Designing a minibinder against SarZ

How can a small protein cover greasy side chains while also satisfying the charged and polar groups among them? This site on SarZ, an HTH-type transcriptional regulator from Bacillota, poses that problem: its helices mix leucine, isoleucine and aromatic rings with glutamate, arginine and histidine.

The target sequence, possibly one domain of the protein: MNISMYTYQKQIERIYRKLNHRSTDFLRPYYEKYQISELQYRVLSHIQEHTACTIGACAKALQQDAGNMSATCKKLEKLGYIFRKRSVSDERVVLLYPTESGKACIHTIHDAMYQHYQKQWNHYNDKDKELIVNGLQKLEQFIEMINEKEDPHE

The starting binder, 68 residues with three helices: SERRRIFRELLSAAREALKSGSFSSFFRFRDLYQRWERENRGDFPPSERFILLVAAVIVRARFRLRIR

The predicted pose of the binder on its target:
């Protein structure tokens, strides 16, 4: 019996689809409460994680054009979640910072995510939790072994 | 080649999401992967498609479980 890595491809595809199916729908009430879109949440979260980021860097990280990113940041600033400052070393550069309200908004949303998934995790006993973690670690090892710098057979 | 560059970008984004565990790095990988599925997947050999699928599963599972 020859068991190749492709034998399980359809099963792995099904797992991927189940993991993504409506996986963040529970966040919709939070987006409504804070008057933000999913994109605005992602922008705010990025700004909180990366101090003094530029609009250009944020746009690149979120795969948005600079005009759309600038409009998004203006909305977040109007909502009181971020503020903008020009760099003292180059006034053409605009730096983005979260406000305390912005930090609180992101903290609440991330806590909601954690609580949602923690409930699912708590249904597993310790043996199953260990099995899941060990399996994920082996898949990470598989990904780490990929030599992306070589041009093997293409 | 363009395919090699896209493959490296996706794999790098997956590794960054796994290393940092941050929500923004997860969403960056998700967006790159979904775009790749729509626009480029068919041009990739089966081996690279499988590797990226495994990366997508790991990144999503880590985000969902917050293991680290």
């Amino acid at each position: 019996m020859n068991i190749s890595m492709y034998t399980y491809q359809k099963q792995i595809e099904r797992i991927y689809r189940k993991l993504n199916h409506r996986s963040t729908d529970f966040l919709r009430p939070y987006y409504e409460k804070y008057q933000i879109s999913e994109l605005q949440y992602r922008v705010l979260s990025h700004i909180q994680e990366h101090t003094a980021c530029t609009i250009g860097a944020c746009a690149k990280a979120l795969q948005q054009d600079a005009g759309n990113m600038s409009a998004t940041c203006k909305k977040l600033e109007k909502l009181g979640y971020i503020f903008r400052k020009r760099s003292v070393s180059d006034e053409r550069v605009v730096l983005l910072y979260p406000t305390e309200s912005g930090k609180a908004c992101i903290h609440t949303i991330h806590d909601a995510m954690y609580q949602h998934y923690q409930k699912q995790w708590n249904h597993y006993n310790d043996k199953d939790k260990e099995l899941i973690v060990n399996g994920l670690q082996k898949l990470e090892q598989f990904i780490e072994m990929i030599n992306e710098k070589e041009d093997p057979h293409e | 080649s363009e395919r090699r560059r896209i493959f490296r970008e996706l794999l790098s984004a997956a590794r960054e999401a796994l290393k940092s565990g941050s929500f923004s790095s997860f969403f960056r990988f998700r967006d790159l992967y979904q775009r790749w599925e729509r626009e480029n997947r068919g041009d990739f050999p089966p081996s690279e498609r499988f590797i990226l699928l495994v990366a997508a599963v790991i990144v999503r599972a880590r985000f969902r479980l917050r293991i680290r």

All structures and all changes in binding described here come from computation, and none has been checked by measurement. Each trial makes one or more replacements in the running best, initially the starting binder, and is judged against it.

Trial 1. On binder helix 3, R62 forms a salt bridge with target E140, and L65 rests against target W121. What does R62K/L65E do? Result: predicted affinity is far lower, and the binder cannot be placed reliably. Putting a carboxylate where leucine meets an aromatic ring is a plausible cause, though the lysine may contribute.

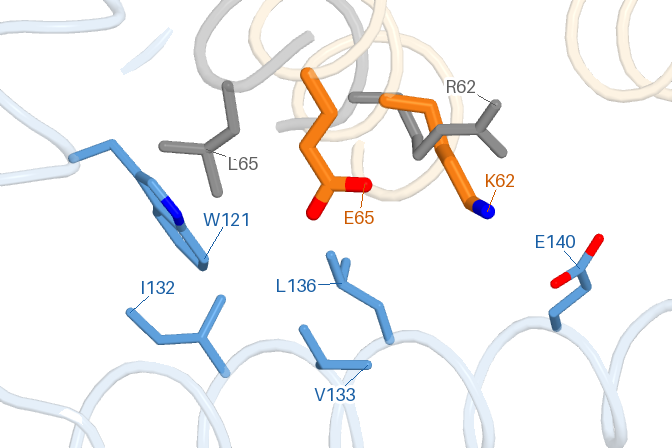
R62K/L65E near target W121, L136 and E140, with old side chains gray, new ones orange and target residues blue. In every panel, a dashed line is a polar contact in that particular model; only those that persist from model to model count as bonds in the text.

Trial 2. Binder I58, on helix 3, lies against target L139 and E140. Does removing a carbon with I58V matter? Result: computed binding goes up, and I58V is carried forward. Valine keeps both neighbours, binder A55 now meets target I143, and binder R60 loses contact with target N20. The smaller side chain may let the helix settle differently.

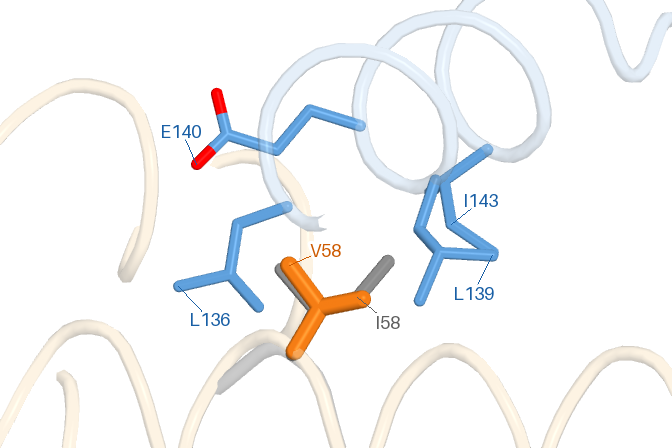
I58V beside target L136, L139, E140 and I143.

Trial 3. Next door, binder V57 touches target Y16. What follows from the longer, more flexible side chain of V57M? Result: predicted affinity is about the same, so valine stays. Methionine reaches target I12 and I15 instead. Elsewhere, binder R64 gains a hydrogen bond to target Q120, while binder R41 loses its salt bridge to target E13. Such exchanges may cancel out.

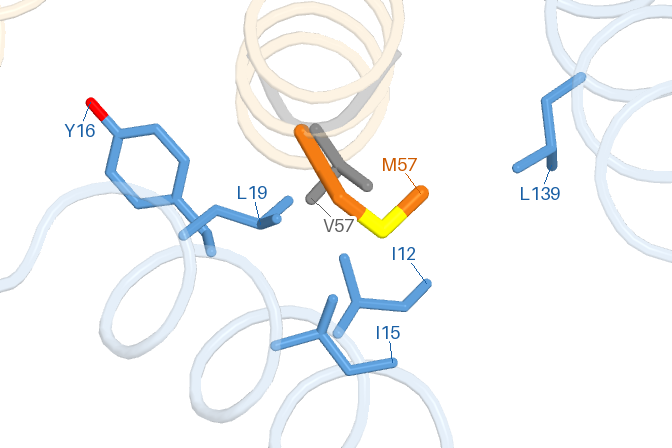
V57M among target I12, I15, Y16 and L19.

Trial 4. Binder F23, on helix 2, sits against target H110 and M113, and binder A56, on helix 3, against target Y16. How does F23R/A56G fare? Result: it is a far poorer predicted binder, with no trustworthy bound arrangement. Arginine brings charge to a largely nonpolar contact, while glycine removes a methyl group and tends to loosen helices. Either could be responsible.

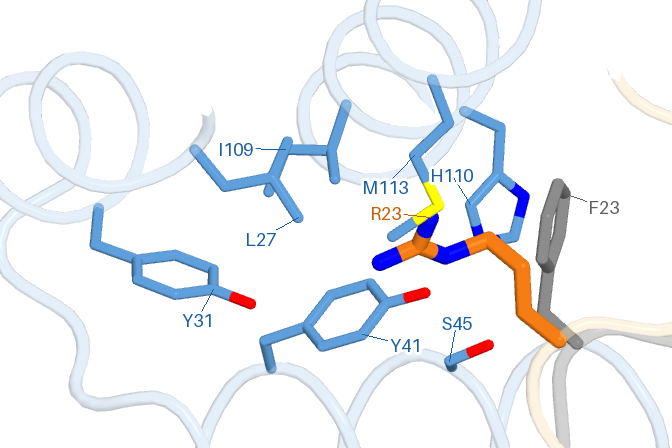
F23R, overlaid on the earlier design's pose, near target Y41, H110 and M113.

Trial 5. On helix 3, binder V58 contacts target L139 and E140, and binder R62 pairs with that same glutamate. What happens with V58Y/R62H? Result: computed binding drops sharply, and the complex is too uncertain to read contacts from. Tyrosine may be too large where valine outperforms isoleucine, and a mostly neutral histidine would probably give up the salt bridge.

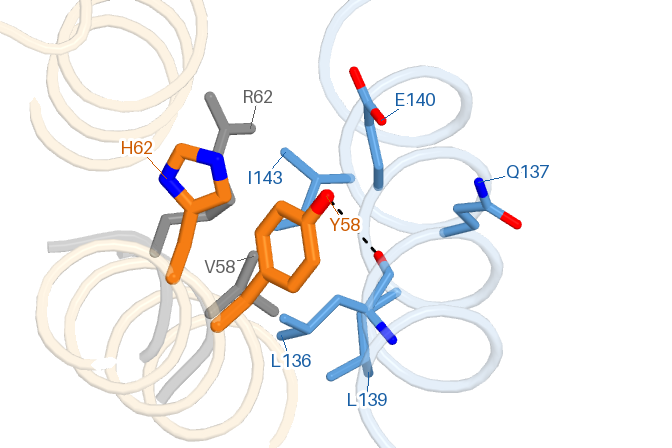
V58Y/R62H with target L136, L139, E140 and I143.

Trial 6. Binder F7, on helix 1, leans on target I146, and binder A55, on helix 3, on target I143. What does the added hydrophobic bulk of F7W/A55L bring? Result: it is expected to reduce affinity greatly, and no dependable placement emerges. Crowding against the target's isoleucines is a reasonable guess, but the effects of the two replacements cannot be separated.

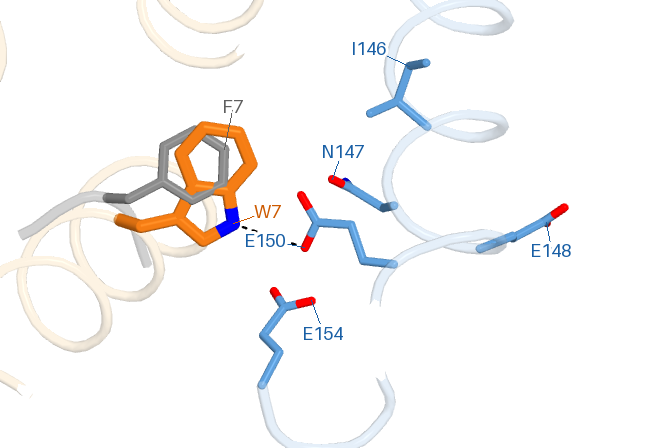
F7W near target I146, N147, E148 and E150.

Trial 7. Binder R41, on helix 2, makes a salt bridge with target E13. How does the design respond to R41I? Result: predicted affinity is essentially unchanged, and arginine is retained. Isoleucine makes no lasting contact with the target. The bridge therefore seems to contribute little, perhaps because water competes well for both charges.

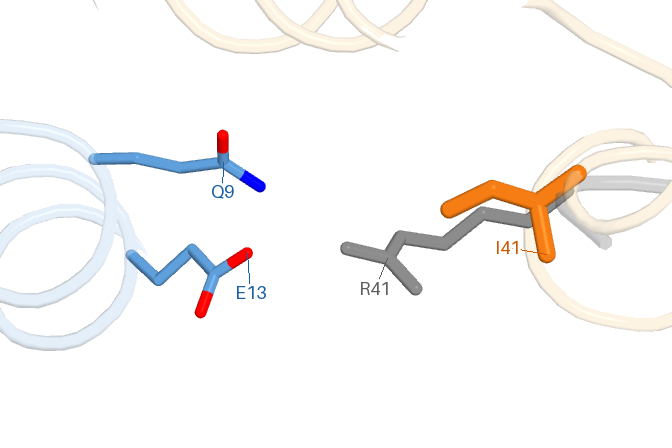
R41I alongside target Q9 and E13.

Trial 8. Binder L11, on helix 1, touches target I146. Binder R64, on helix 3, lies along target L19 and Y117 and hydrogen-bonds to that leucine's backbone. Where does L11A/R64G lead? Result: the variant is a much poorer predicted binder, whose position on the target is unresolved. Both replacements remove packing surface, a likely cost, and glycine may also fray the end of the helix.

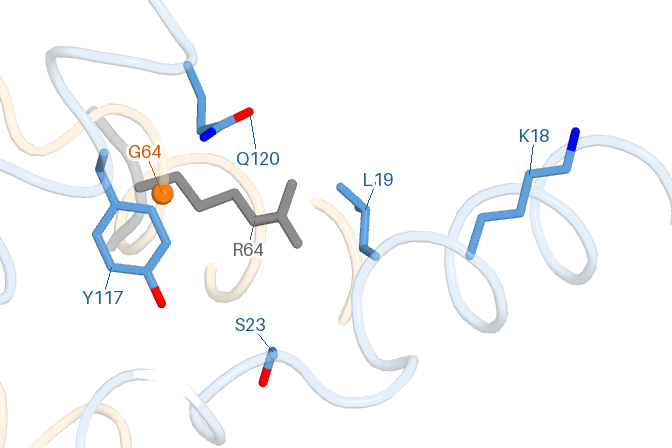
R64G with target L19, S23, Y117 and Q120.

Trial 9. Binder R3, on helix 1, has no stable target partner, and binder I67, in the terminal loop, only grazes target Q118. What comes of R3N/I67F? Result: computed binding stays about level, and neither replacement is kept. The asparagine remains out of contact, while the phenylalanine meets target M113, Y114 and Y117. Binder F7 and R8 also reach target E150. These added contacts do not explain the flat outcome.

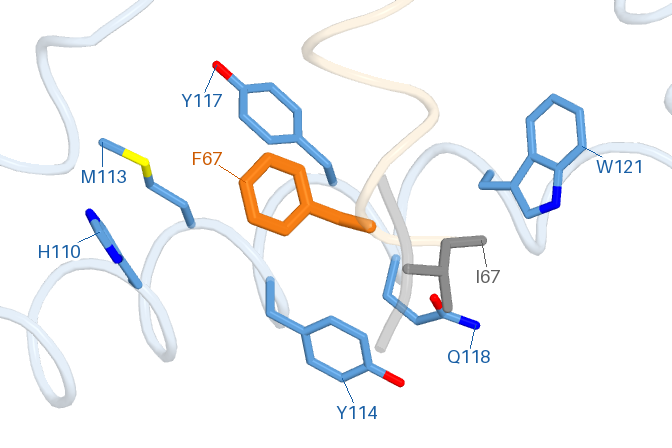
I67F beside target M113, Y114, Y117 and Q118.

Trial 10. Binder R28, on helix 2, brushes target A61 and Q63, and binder P46, early in helix 3, skims target Y6. What is the effect of R28Y/P46Q? Result: predicted affinity is higher, and this becomes the running best. Tyrosine settles against target A61 and Q63, with a backbone hydrogen bond to the latter. Glutamine lies against target Y6 and hydrogen-bonds to target Q9. Firming up marginal contacts probably helps, although neither replacement can be credited alone.

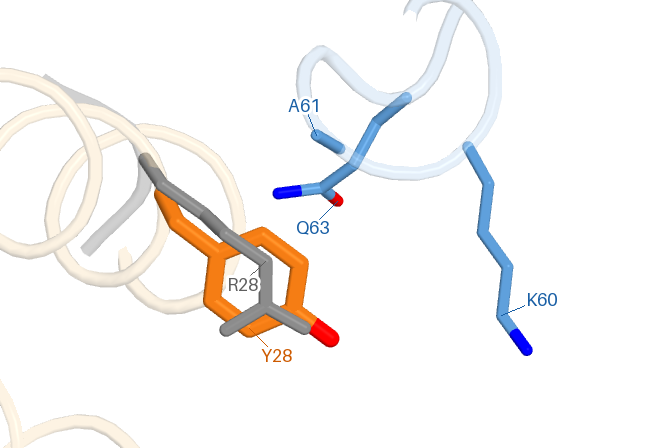
R28Y next to target K60, A61 and Q63.

Trial 11. On helix 2, binder S24 hydrogen-bonds to target H46 and E49, and binder Y28 rests on target A61 and Q63. How is the acidic pair S24D/Y28E received? Result: computed binding goes down. Aspartate bonds to target H46 and H50 but sits close to the negative charge of target E49. The new glutamate makes only glancing contacts. Repulsion and the loss of tyrosine's packing are both plausible causes.

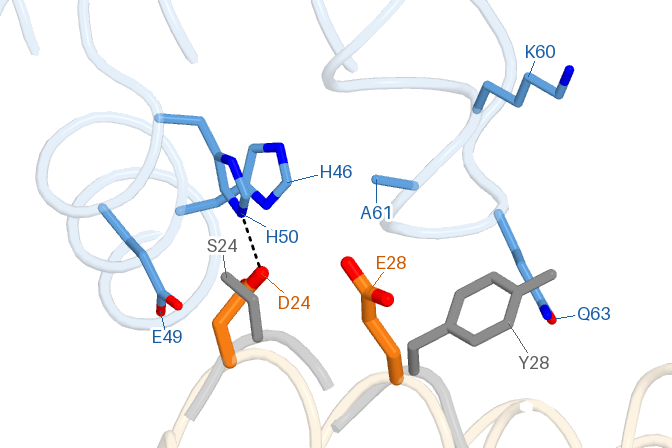
S24D/Y28E with target H46, E49, H50, A61 and Q63.

Trial 12. On helix 3, binder R60 touches target L19 and hydrogen-bonds to target S23, while binder A61 meets target L136. What should we expect of R60K/A61V? Result: it is a better predicted binder, and both replacements join the running best. Lysine stays against target L19 and now contacts and hydrogen-bonds to target N20. Valine spans target L19 and L136, although binder R64 no longer lies against the former. Fuller nonpolar packing, the new polar partner or both may account for the gain.

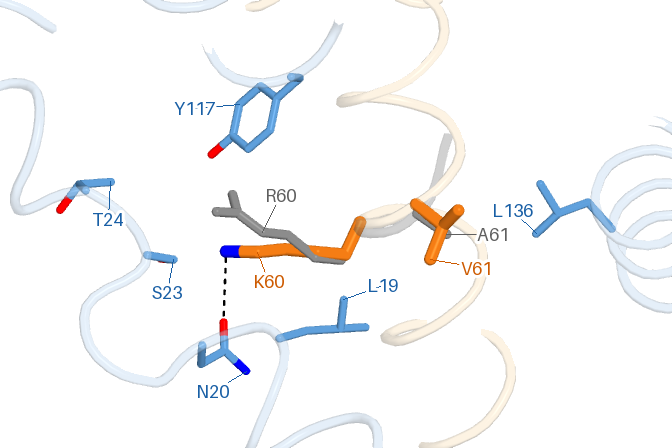
R60K/A61V among target L19, N20, S23 and L136.

Trial 13. Binder I51, on helix 3, contacts target F142 and I146. What does a polar amide do here, in I51N? Result: predicted affinity is about the same, so isoleucine remains. Asparagine keeps both partners. Binder V54 loses its contacts with target L139 and I143, while gains farther along, including a hydrogen bond from binder K60 to target S23, may compensate.

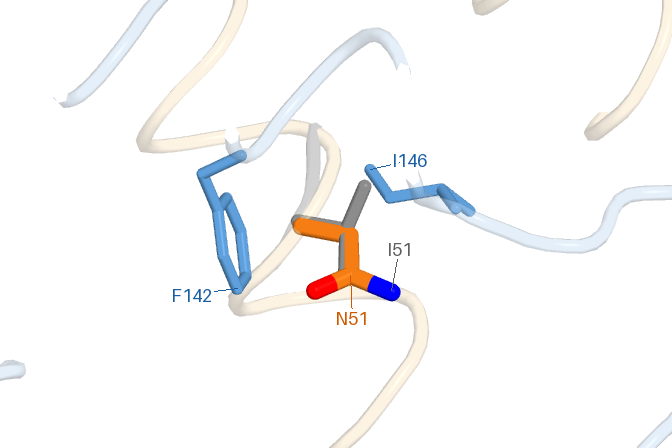
I51N beside target F142 and I146.

Trial 14. Binder L18, on helix 1, lies against target E140, and binder E37, on helix 2, scarcely reaches target Y16. Does shortening them with L18S/E37D make a difference? Result: it is expected to reduce affinity. Neither new residue holds a target contact, and binder R8 and L11 lose packing around target I146 and E148. This suggests that helix 1 is less well seated, though a contribution from aspartate cannot be excluded.

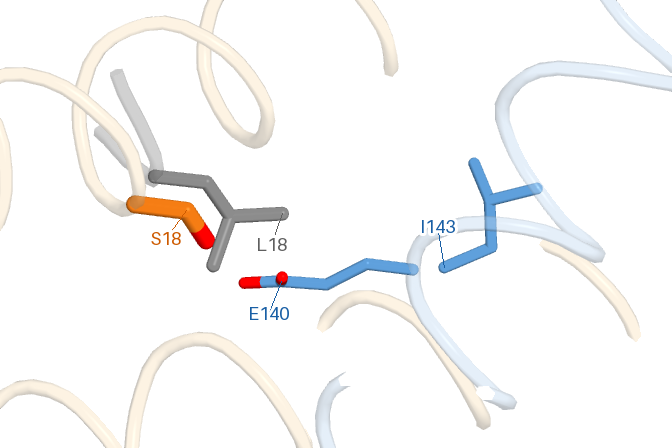
L18S near target E140 and I143.

Trial 15. On helix 3, binder F50 nestles among target M5, Y6, Q9, I12 and F142, and binder V54 meets target L139 and I143. How does F50Y/V54F compare? Result: predicted affinity is lower. Tyrosine adds hydrogen bonds to the backbone of target M5 and Q9 but leaves target F142, which the new phenylalanine now touches along with target I12 and L139. Binder A55 loses target I143, and binder R15 loses its salt bridge to target E148. The extra bulk may push neighbouring contacts apart.

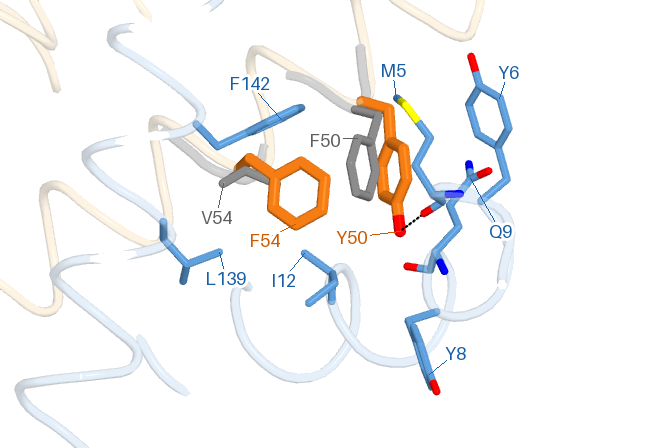
F50Y/V54F among target M5, Y6, Q9, I12, L139 and F142.

Trial 16. Also on helix 3, binder A55 touches target I143, while binder R64 rests on target Y117 and bonds to the backbone of target L19. What does A55M/R64W achieve? Result: computed binding falls steeply. Methionine still meets target I143, and tryptophan contacts target Y117, Q120, W121 and Y124 without making the backbone bond. Binder F7, R8 and L11 lose packing around target I146 and E148. The missing bond and a disturbed helix 1 may outweigh the new aromatic contacts.

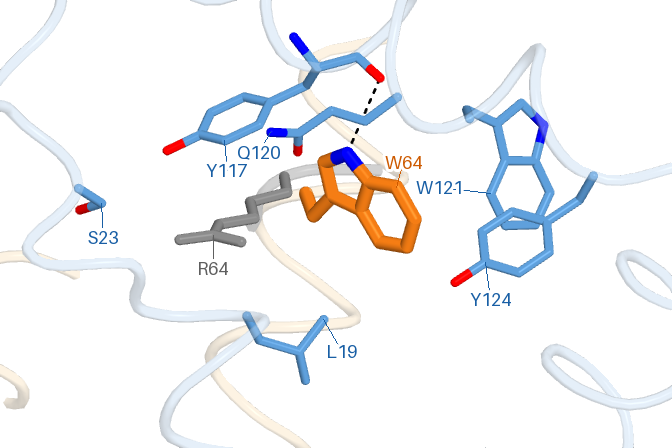
R64W with target L19, Y117, Q120, W121 and Y124.

Trial 17. Binder F27, on helix 2, lies against target Y41 and R42. What happens when F27I trades its ring for a branched chain? Result: the variant is a far poorer predicted binder. Isoleucine keeps target R42 but loses target Y41, and binder I67 parts from target Y114. With only one replacement, the cost belongs to this position, which probably needs the reach and flat face of the ring.

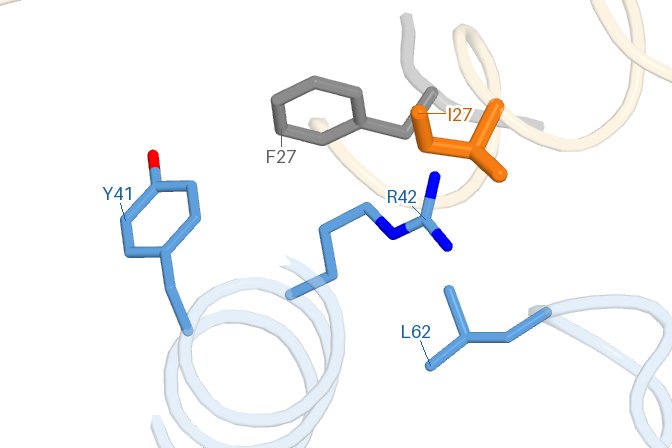
F27I beside target Y41, R42 and L62.

The best design overall comes from trial 12 and carries R28Y/P46Q/I58V/R60K/A61V. Its predicted affinity is far higher than that of the starting binder, and its interface is modelled with confidence.

Its sequence: SERRRIFRELLSAAREALKSGSFSSFFYFRDLYQRWERENRGDFPQSERFILLVAAVVVKVRFRLRIR

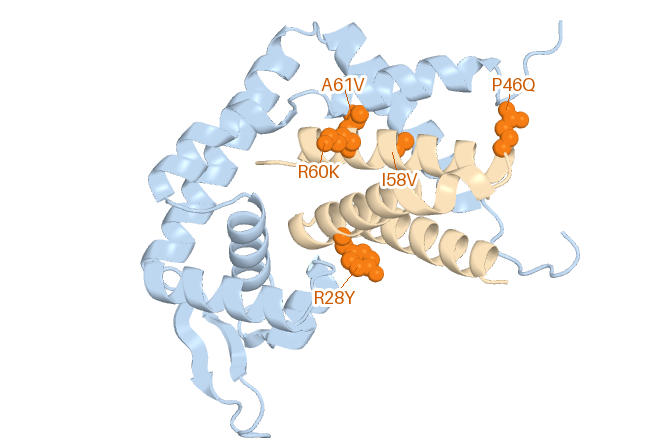
The final complex, with the target pale blue, the binder pale orange and side chains that differ from the start as orange spheres.

What, then, does this target want from a binder? The predictions favor a nonpolar face on binder helix 3 with carefully sized side chains: F50 among target M5, Y6, I12 and F142, compact V54, A55 and V58 along target L139 and I143, and V61 between target L19 and L136. Polar residues flank that face, with binder Q46 bonding to target Q9, binder K60 to target N20, binder R62 to target E140, and binder R64 to the backbone of target L19.

On binder helix 2, they favor aromatic rings: F23 at target H110 and M113, Y28 at target A61 and Q63, and, most clearly, F27 at target Y41 and R42. A small neutral hydrogen-bond donor, binder S24, suits target E49. On binder helix 1, they favor hydrophobic F7 and L11 against target I146, with binder L18 beside target E140.

The predictions argue against extra bulk at binder positions 54, 55 and 58, charge at 23 or 65, acids at 24 and 28, shorter side chains at 11 and 18, and glycine within helix 3. Those warnings come from paired replacements, so each is tentative for any single position. Binder positions 41, 51 and 57 tolerate the replacements tried. Added contacts alone do not ensure higher predicted affinity, and the favored designs gain them while keeping all three helices seated.